Student: How does a binder grip a mostly helical patch of leucines and methionines that also carries glutamates? The target is the ascorbate-specific PTS system EIIA component from Fusobacteriales, and the binder is a nanobody.

Target: MLEKILEGNIQIMDSVSDWKESIRITGKPLLEKNIITENYIKAMIESIEKIGFYVILRENLAMPHARPEDGTLGTGVSLLKLNEPVYYGDSKVQLIFVLATKDANSHLETLMQLMELFQDDESIEKLINSKDYDEILEIIKKY

Starting nanobody: QVQLQESGGGLVQPGGSLRLSCAASGTNVRKKNLGWYRQAPGKERELVASILPFDFTYYAESVEGRFTISRDNVKNTLYLQMNSLKPEDTAMYYCRDLRSGSWGQGTQVTVSS

The two are predicted to dock like this:
Amino acid sequence: MLEKILEGNIQIMDSVSDWKESIRITGKPLLEKNIITENYIKAMIESIEKIGFYVILRENLAMPHARPEDGTLGTGVSLLKLNEPVYYGDSKVQLIFVLATKDANSHLETLMQLMELFQDDESIEKLINSKDYDEILEIIKKY
Amino acid sequence: QVQLQESGGGLVQPGGSLRLSCAASGTNVRKKNLGWYRQAPGKERELVASILPFDFTYYAESVEGRFTISRDNVKNTLYLQMNSLKPEDTAMYYCRDLRSGSWGQGTQVTVSS
């Protein structure tokens, strides 16, 4: 269930300075829990600099991730919800999900749950409009 | 009712290639969680590859770099392109809707010299 994997990893902020900062902030709970290393954050940023927009999965939503060998120590997901969008290139983003996976099998189940959420337009709109942690939690409890 | 039908299996020499197809009916393959499994003689079914919404793909270590999963939304079909086949790839191959758990009937792949 997404609620359990996101427990303690949800942050709400008004704004951030740029897309790199959004990734560092979103990754911080996973770093503090030793689910990722500093190199993993660096790898996600470098991947976007090299390849570009692939991390934007739909309007207003990005999911930065890198390879397990880039520095995952466990499996985890974190969410940063921004009240004011940050730009990834020309695209506005208010929902940033950082994904870390340790191995292939644990990755699949978590990704399937995330994909259900990301495809639900009503839930995404409600997340963008959420004002506090409890509203966000009520939405992700459905998954 | 989701129905899945595999085809494209056969006998092939080591190093050869095959493309498996899984035709779906009663559902749309677009934005579904789909996968290919295989069962070698005397072994359990194992996940070989999966494709998720937004074209996230996943491969077992034993086939990474050699197999490619894809789908064609127009033909409503899931594919598994298998290159550089080895005798240890010999198995019955099944497609599966990972959410519903529905299975196809399977198609046999035999790799022998």
């Amino acid at each position: 269930m997404l609620e359990k994997i996101l427990e303690g990893n949800i942050q709400i902020m008004d704004s951030v300075s740029d897309w790199k900062e959004s990734i560092r902030i979103t990754g911080k709970p996973l770093l503090e829990k030793n689910i990722i290393t500093e190199n993993y954050i660096k790898a996600m940023i470098e991947s976007i600099e090299k390849i570009g927009f692939y991390v934007i999965l739909r309007e207003n939503l990005a999911m930065p991730h890198a390879r397990p060998e880039d520095g995952t120590l466990g499996t985890g997901v974190s969410l940063l919800k921004l009240n004011e969008p940050v730009y990834y290139g020309d695209s506005k983003v208010q929902l940033i999900f950082v994904l870390a996976t340790k191995d292939a099998n644990s990755h699949l189940e978590t990704l399937m749950q995330l994909m259900e959420l990301f495809q639900d337009d009503e839930s995404i709109e409600k997340l963008i409009n959420s004002k506090d942690y409890d509203e966000i939690l009520e939405i992700i409890k459905k998954y | 009712q989701v129905q899945l039908q595999e085809s494209g299996g056969g006998l092939v020499q080591p190093g050869g290639s095959l493309r498996l197809s899984c035709a779906a009916s009663g559902t749309n393959v677009r934005k579904k969680n789909l996968g290919w499994y295989r069962q070698a003689p005397g072994k359990e079914r194992e996940l070989v590859a999966s494709i998720l919404p937004f074209d996230f793909t996943y491969y077992a270590e034993s086939v990474e770099g050699r197999f490619t999963i894809s789908r064609d939304n127009v033909k409503n079909t899931l594919y598994l392109q298998m290159n550089s086949l080895k005798p240890e790839d010999t198995a019955m191959y099944y497609c599966r809707d990972l959410r519903s758990g529905s299975w196809g009937q399977g198609t046999q792949v035999t790799v022998s010299s």

Tutor: It has to cover nonpolar surface while accommodating nearby charges. The structures here are computed, so every effect on binding is a prediction rather than a measurement. Numbering runs sequentially along each chain, without an antibody scheme.

Student: The opening round tries R99Y in CDR3. What happens?

Tutor: It underperforms in silico. The binder's Arg99 forms a salt bridge with the target's Glu116, which neutral tyrosine cannot replace. The mutant's pose is too uncertain to interpret, and the starting design remains the incumbent, our best so far.

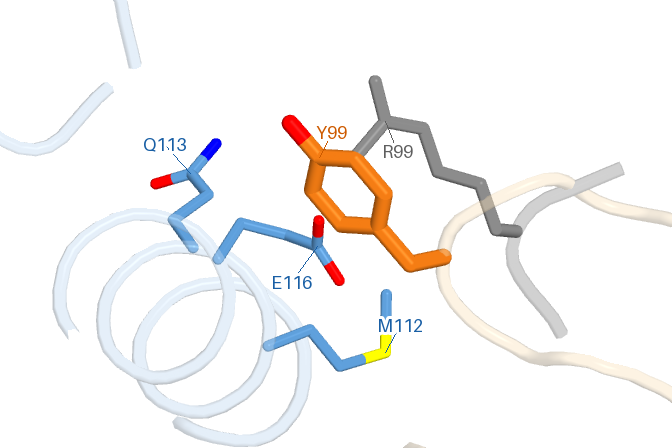
R99Y beside the target's Met112, Gln113 and Glu116, with the old side chain gray, the new one orange and target residues blue. Each close-up shows one of several predicted models, with close polar atoms joined by dashes; the text goes by what most predictions agree on, which may be fewer bonds.

Student: What about F56Y in CDR2?

Tutor: Predicted affinity is higher, so it becomes the incumbent. Phe56 lies against the target's Met63, His65 and Leu111; tyrosine keeps those neighbors and adds Met115. Retaining the ring while adding a hydroxyl plausibly suits this partly polar spot.

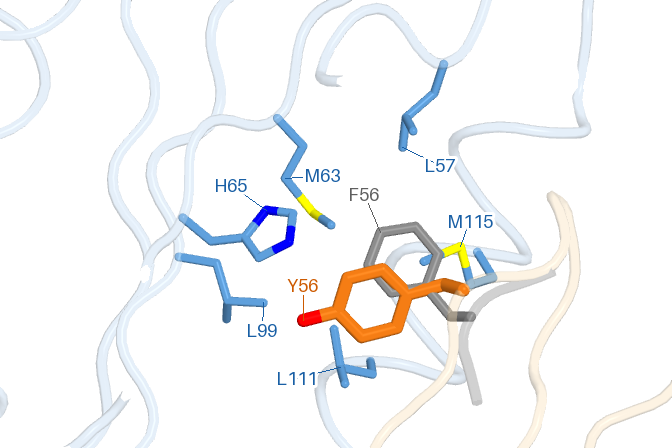
F56Y among the target's Met63, His65, Leu111 and Met115.

Student: And P53G, in the same loop?

Tutor: It is predicted to be advantageous and is carried forward. Proline rests on the target's Met115 and Gln119, which glycine only grazes, and the binder's Leu52 and Phe54 also lose Met115. However, the binder's Lys31 gains a backbone hydrogen bond to Gln119, and Arg99 gains a salt bridge to the target's Glu109. Removing the rigid ring may let the loops settle differently.

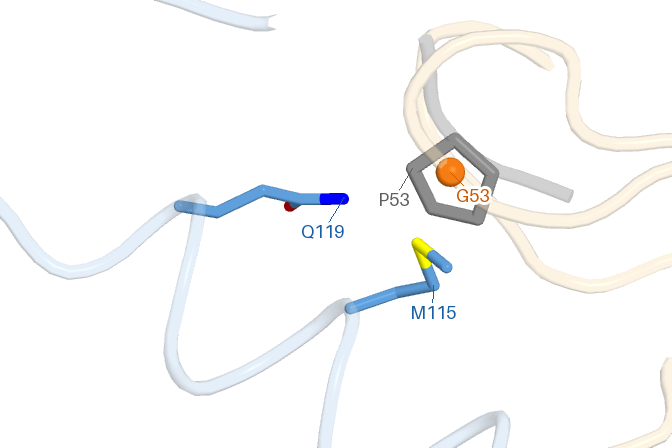
P53G beside the target's Met115 and Gln119.

Student: How does Y58M fare, further along CDR2?

Tutor: It outperforms the incumbent in silico and replaces it. Tyrosine touches the target's Ala104, while methionine also reaches Thr101 and Leu111, perhaps because a flexible chain follows the surface better. The binder's Leu52 trades the target's Leu108 for Met115. The gain comes despite framework Glu64 approaching the target's like-charged Glu69.

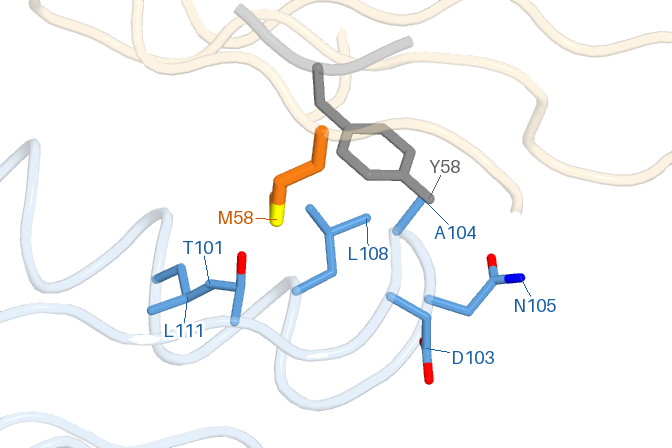
Y58M near the target's Thr101, Ala104 and Leu111.

Student: What does K31N do in CDR1?

Tutor: It is predicted to be tolerated, with no clear gain, so Lys31 stays. Asparagine loses lysine's packing against the target's Gln119 but keeps the backbone hydrogen bond, which may matter more than the side chain.

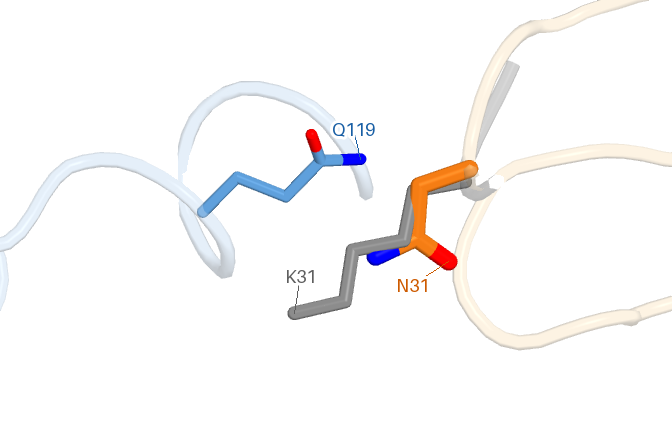
K31N next to the target's Gln119.

Student: Back in CDR3, what comes of L98F?

Tutor: It is expected to reduce affinity, and leucine stays. Both side chains contact the target's Leu108 and Met112, but with phenylalanine, neighboring Arg99 loses its salt bridges to Glu109 and Glu116. The larger ring may push the loop out of position.

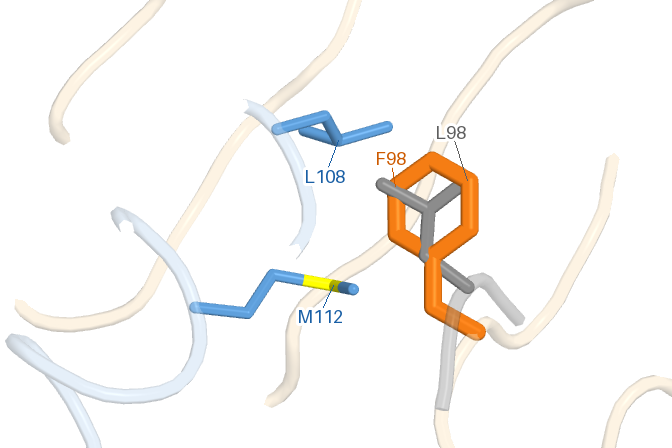
L98F against the target's Leu108 and Met112.

Student: Next is Y56Q. How does it compare?

Tutor: Predicted affinity is much lower. In the current incumbent, Tyr56 contacts the target's Met63, His65, Leu99, Thr101 and Met115, and hydrogen-bonds to Thr101. Glutamine keeps only Met63 and Met115, and the binder's Met58 loses Thr101 too. Polarity apparently cannot substitute for the ring's broad surface, so tyrosine stays.

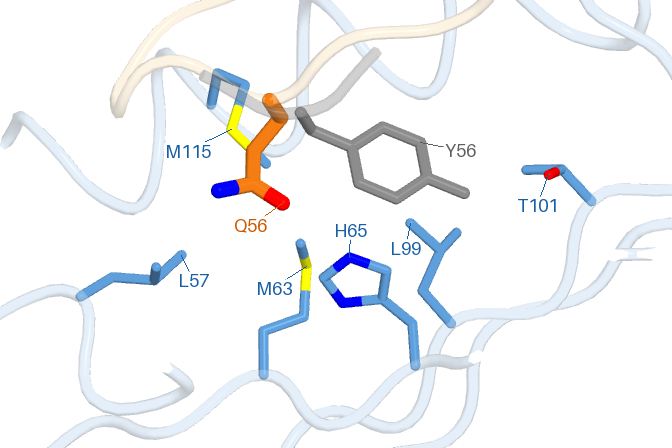
Y56Q among the target's Met63, His65, Leu99, Thr101 and Met115.

Student: What about F54V, also in CDR2?

Tutor: It is predicted to be severely damaging and is dropped. Phe54 sits against the target's Leu57, Phe118 and Gln119, whereas valine touches only Leu57. It is probably too short to span this patch, and a new contact between the binder's Leu52 and the target's Leu108 does not compensate.

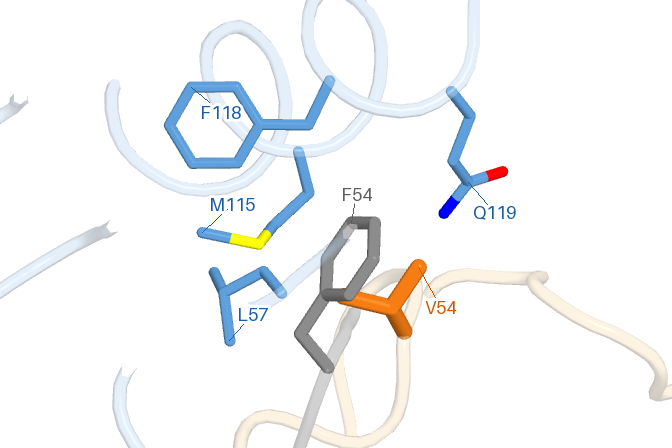
F54V near the target's Leu57, Phe118 and Gln119.

Student: And L98R?

Tutor: It underperforms badly in silico, so Leu98 remains. Arginine still touches the target's Leu108 and Met112, so lost contacts do not explain the result. A likely cost is holding a charged group against nonpolar side chains, with no new salt bridge to repay it.

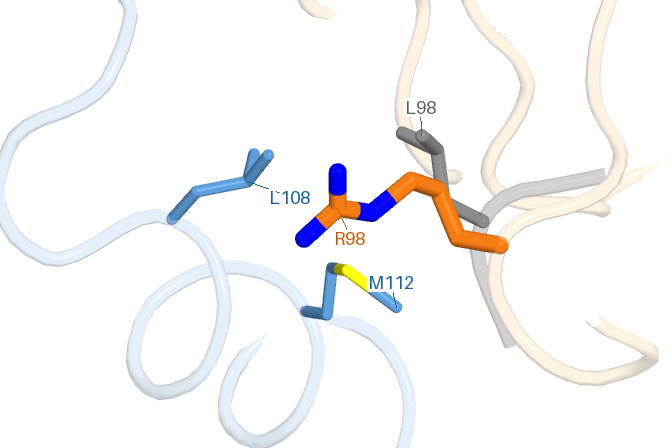
L98R beside the target's Leu108 and Met112.

Student: How does position 54 respond to F54M?

Tutor: Predicted affinity is lower, and phenylalanine stays. Methionine keeps the target's Leu57, Phe118 and Gln119 and adds Arg58 and Met115, although the binder's Met58 loses Thr101. Touching more residues need not mean fitting better; a flexible chain may fill this space less snugly than a flat ring.

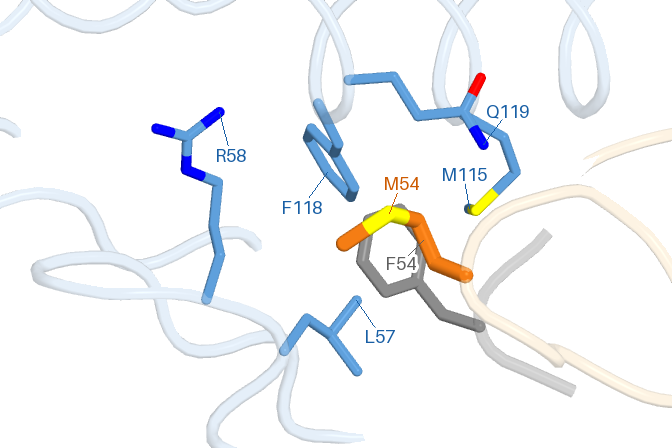
F54M among the target's Leu57, Arg58, Met115, Phe118 and Gln119.

Student: What follows from M58D?

Tutor: It is expected to reduce affinity and is set aside. Aspartate keeps the target's Ala104 and hydrogen-bonds to the backbone of Asn105, but gives up Thr101 and Leu111. The binder's Tyr56 also loses its packing and hydrogen bond with Thr101. A short, charged side chain seems a poor exchange for methionine's nonpolar reach, even with Glu64 no longer near the target's Glu69.

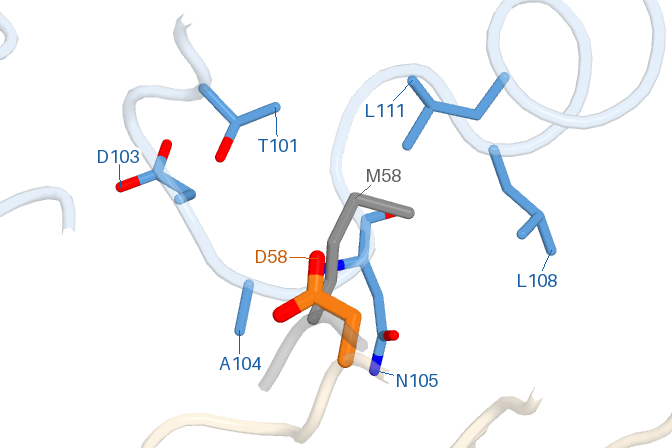
M58D near the target's Thr101, Ala104, Asn105 and Leu111.

Student: And Y59F, right next door?

Tutor: Predicted affinity is essentially unchanged, so the incumbent stands. Either ring only brushes the target's Ala104, suggesting that the hydroxyl has little role at the interface.

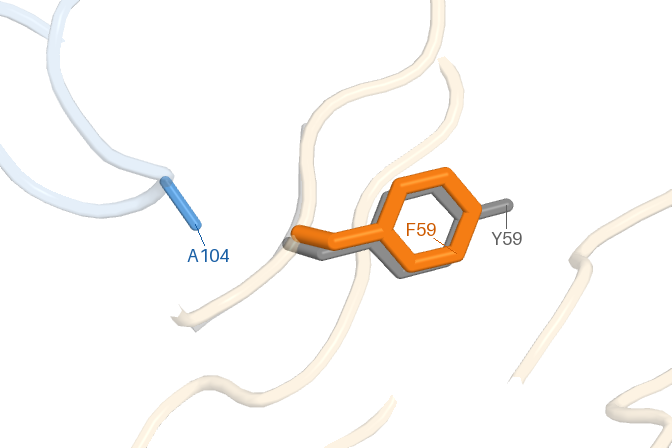
Y59F near the target's Ala104.

Student: What does R99Y do when made in the current incumbent?

Tutor: Once again it underperforms in silico. Arg99 now pairs with both Glu109 and Glu116 on the target, while tyrosine makes only glancing contact with Met112 and Glu116. A long, positive side chain appears to suit these acidic neighbors, and arginine is retained.

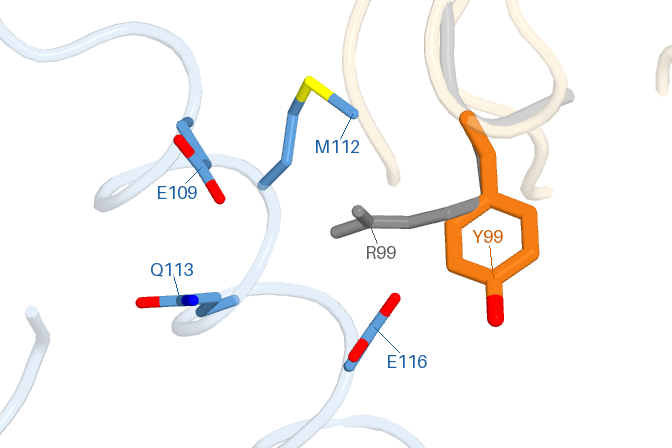
R99Y beside the target's Glu109, Met112 and Glu116.

Student: What is the outcome for F54W?

Tutor: It is predicted to be damaging and is not kept. Tryptophan retains phenylalanine's partners, adds the target's Met115 and hydrogen-bonds to the backbone of Leu57. Those contacts do not account for the decline, though the bulkier ring may fit awkwardly.

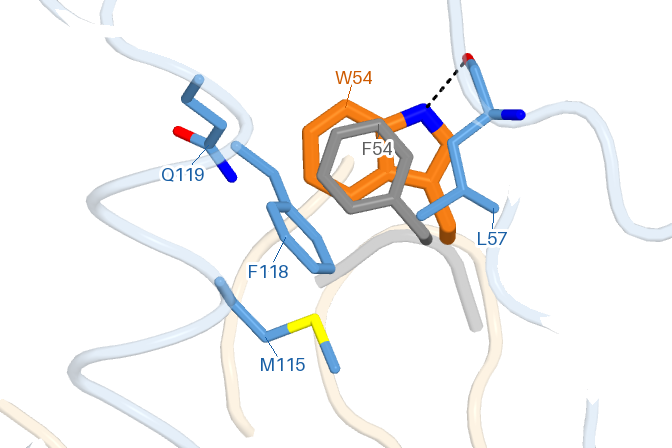
F54W among the target's Leu57, Met115, Phe118 and Gln119.

Student: How about S50Y, at the start of CDR2?

Tutor: It is predicted to be roughly neutral, so serine stays. Serine hardly reaches the target's Leu108, while tyrosine lies against both Leu108 and Ala104. Elsewhere, the binder's Met58 trades Leu111 for Pro68 and Asp103, and Leu52 gains Leu108, but Tyr56 loses Met115 and Leu47 loses Asn105. The gains and losses may simply cancel.

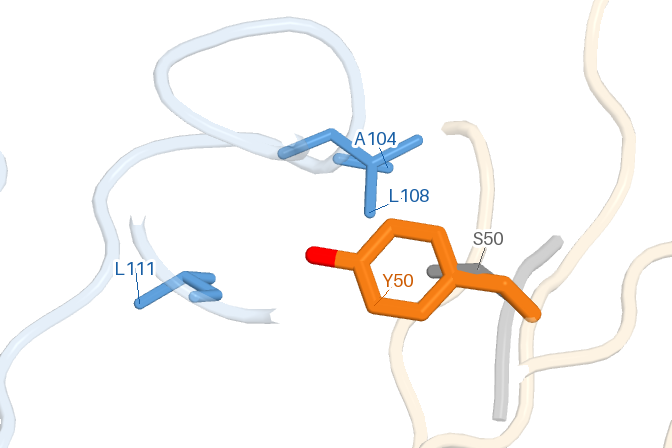
S50Y beside the target's Ala104, Leu108 and Leu111.

Student: What happens with F54I?

Tutor: It is expected to reduce affinity sharply, and Phe54 remains. Isoleucine keeps only the target's Gln119, losing Leu57 and Phe118, while the binder's Tyr56 and Met58 both lose Thr101. Like valine, it branches near the backbone and misses Phe118, which may explain why both fare worse than methionine or tryptophan.

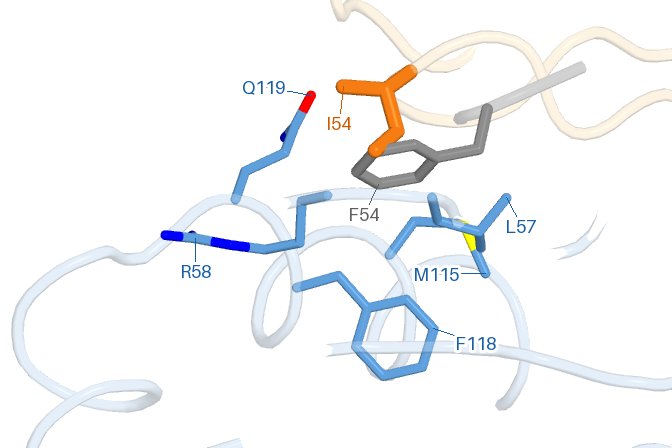
F54I near the target's Leu57, Phe118 and Gln119.

Student: And G53D?

Tutor: Predicted affinity falls, so glycine stays. Aspartate meets the target's Met115 and Gln119 and hydrogen-bonds to the latter, but the binder loses the Lys31 backbone bond to Gln119 and the Arg99 bridge to Glu109. Both are also absent with proline, suggesting that a side chain here obstructs them.

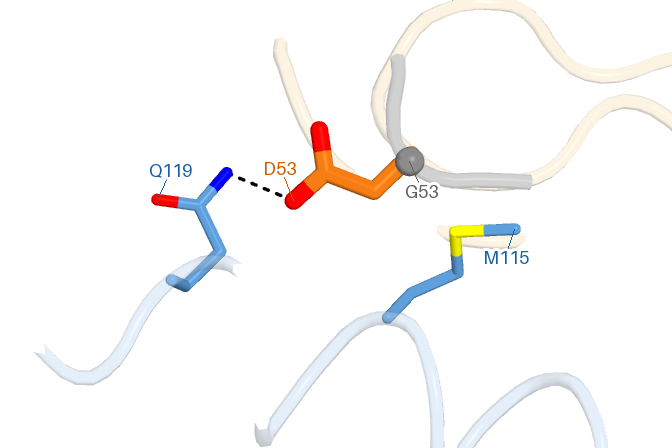
G53D beside the target's Met115 and Gln119.

Student: What does N33L do in CDR1?

Tutor: It is predicted to be strongly damaging and is discarded. Asparagine and leucine both contact the target's Met112, and framework Leu47 gains Leu108, but the binder's Lys31 loses its backbone bond to Gln119. Asparagine may help shape CDR1, although the contacts do not fully explain so large a drop.

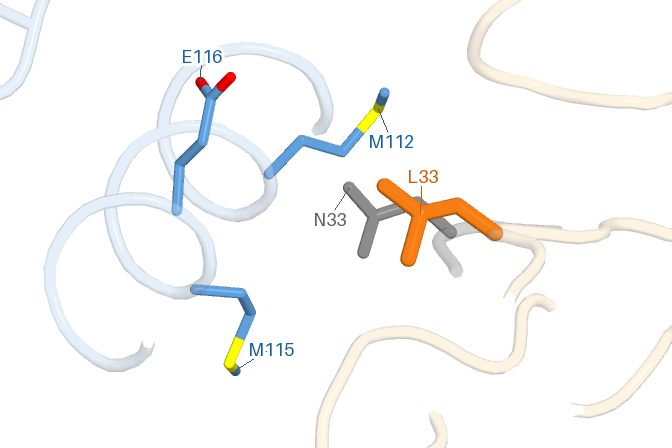
N33L near the target's Met112, Met115 and Glu116.

Student: Which design comes out best overall?

Tutor: The one carrying F56Y+P53G+Y58M. It far outperforms the starting nanobody in silico, and its interface is modeled with confidence.

Final nanobody: QVQLQESGGGLVQPGGSLRLSCAASGTNVRKKNLGWYRQAPGKERELVASILGFDYTMYAESVEGRFTISRDNVKNTLYLQMNSLKPEDTAMYYCRDLRSGSWGQGTQVTVSS

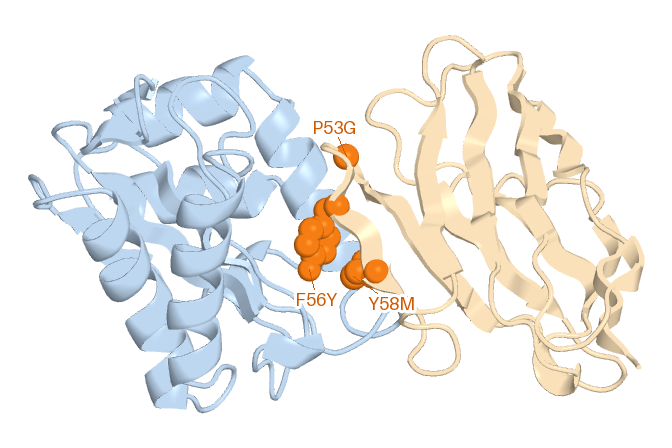
The whole final complex, with the target pale blue, the binder pale orange and side chains that differ from the start as orange spheres.

Student: So what does this target want from a binder?

Tutor: The predictions favor a closely fitted, largely nonpolar CDR2. That means phenylalanine at 54 against the target's Leu57 and Phe118, tyrosine at 56 beside Met63 and His65 with a hydrogen bond to Thr101, and methionine at 58 over Ala104 and Leu111. Glycine at 53 appears to leave room for the binder's backbone at 31 to engage the target's Gln119.

Around the target's Met112, they favor asparagine at binder position 33 and leucine at 98, with arginine at 99 bridging Glu109 and Glu116. Positions 31, 50 and 59 tolerate the substitutions tried, without predicted gain.

The models argue against small branched side chains at 54, losing the ring at 56, aspartate at 53 or 58, leucine at 33, extra bulk or charge at 98, and giving up the positive charge at 99. An added contact is not enough to raise predicted affinity, especially when it costs a neighbor its own.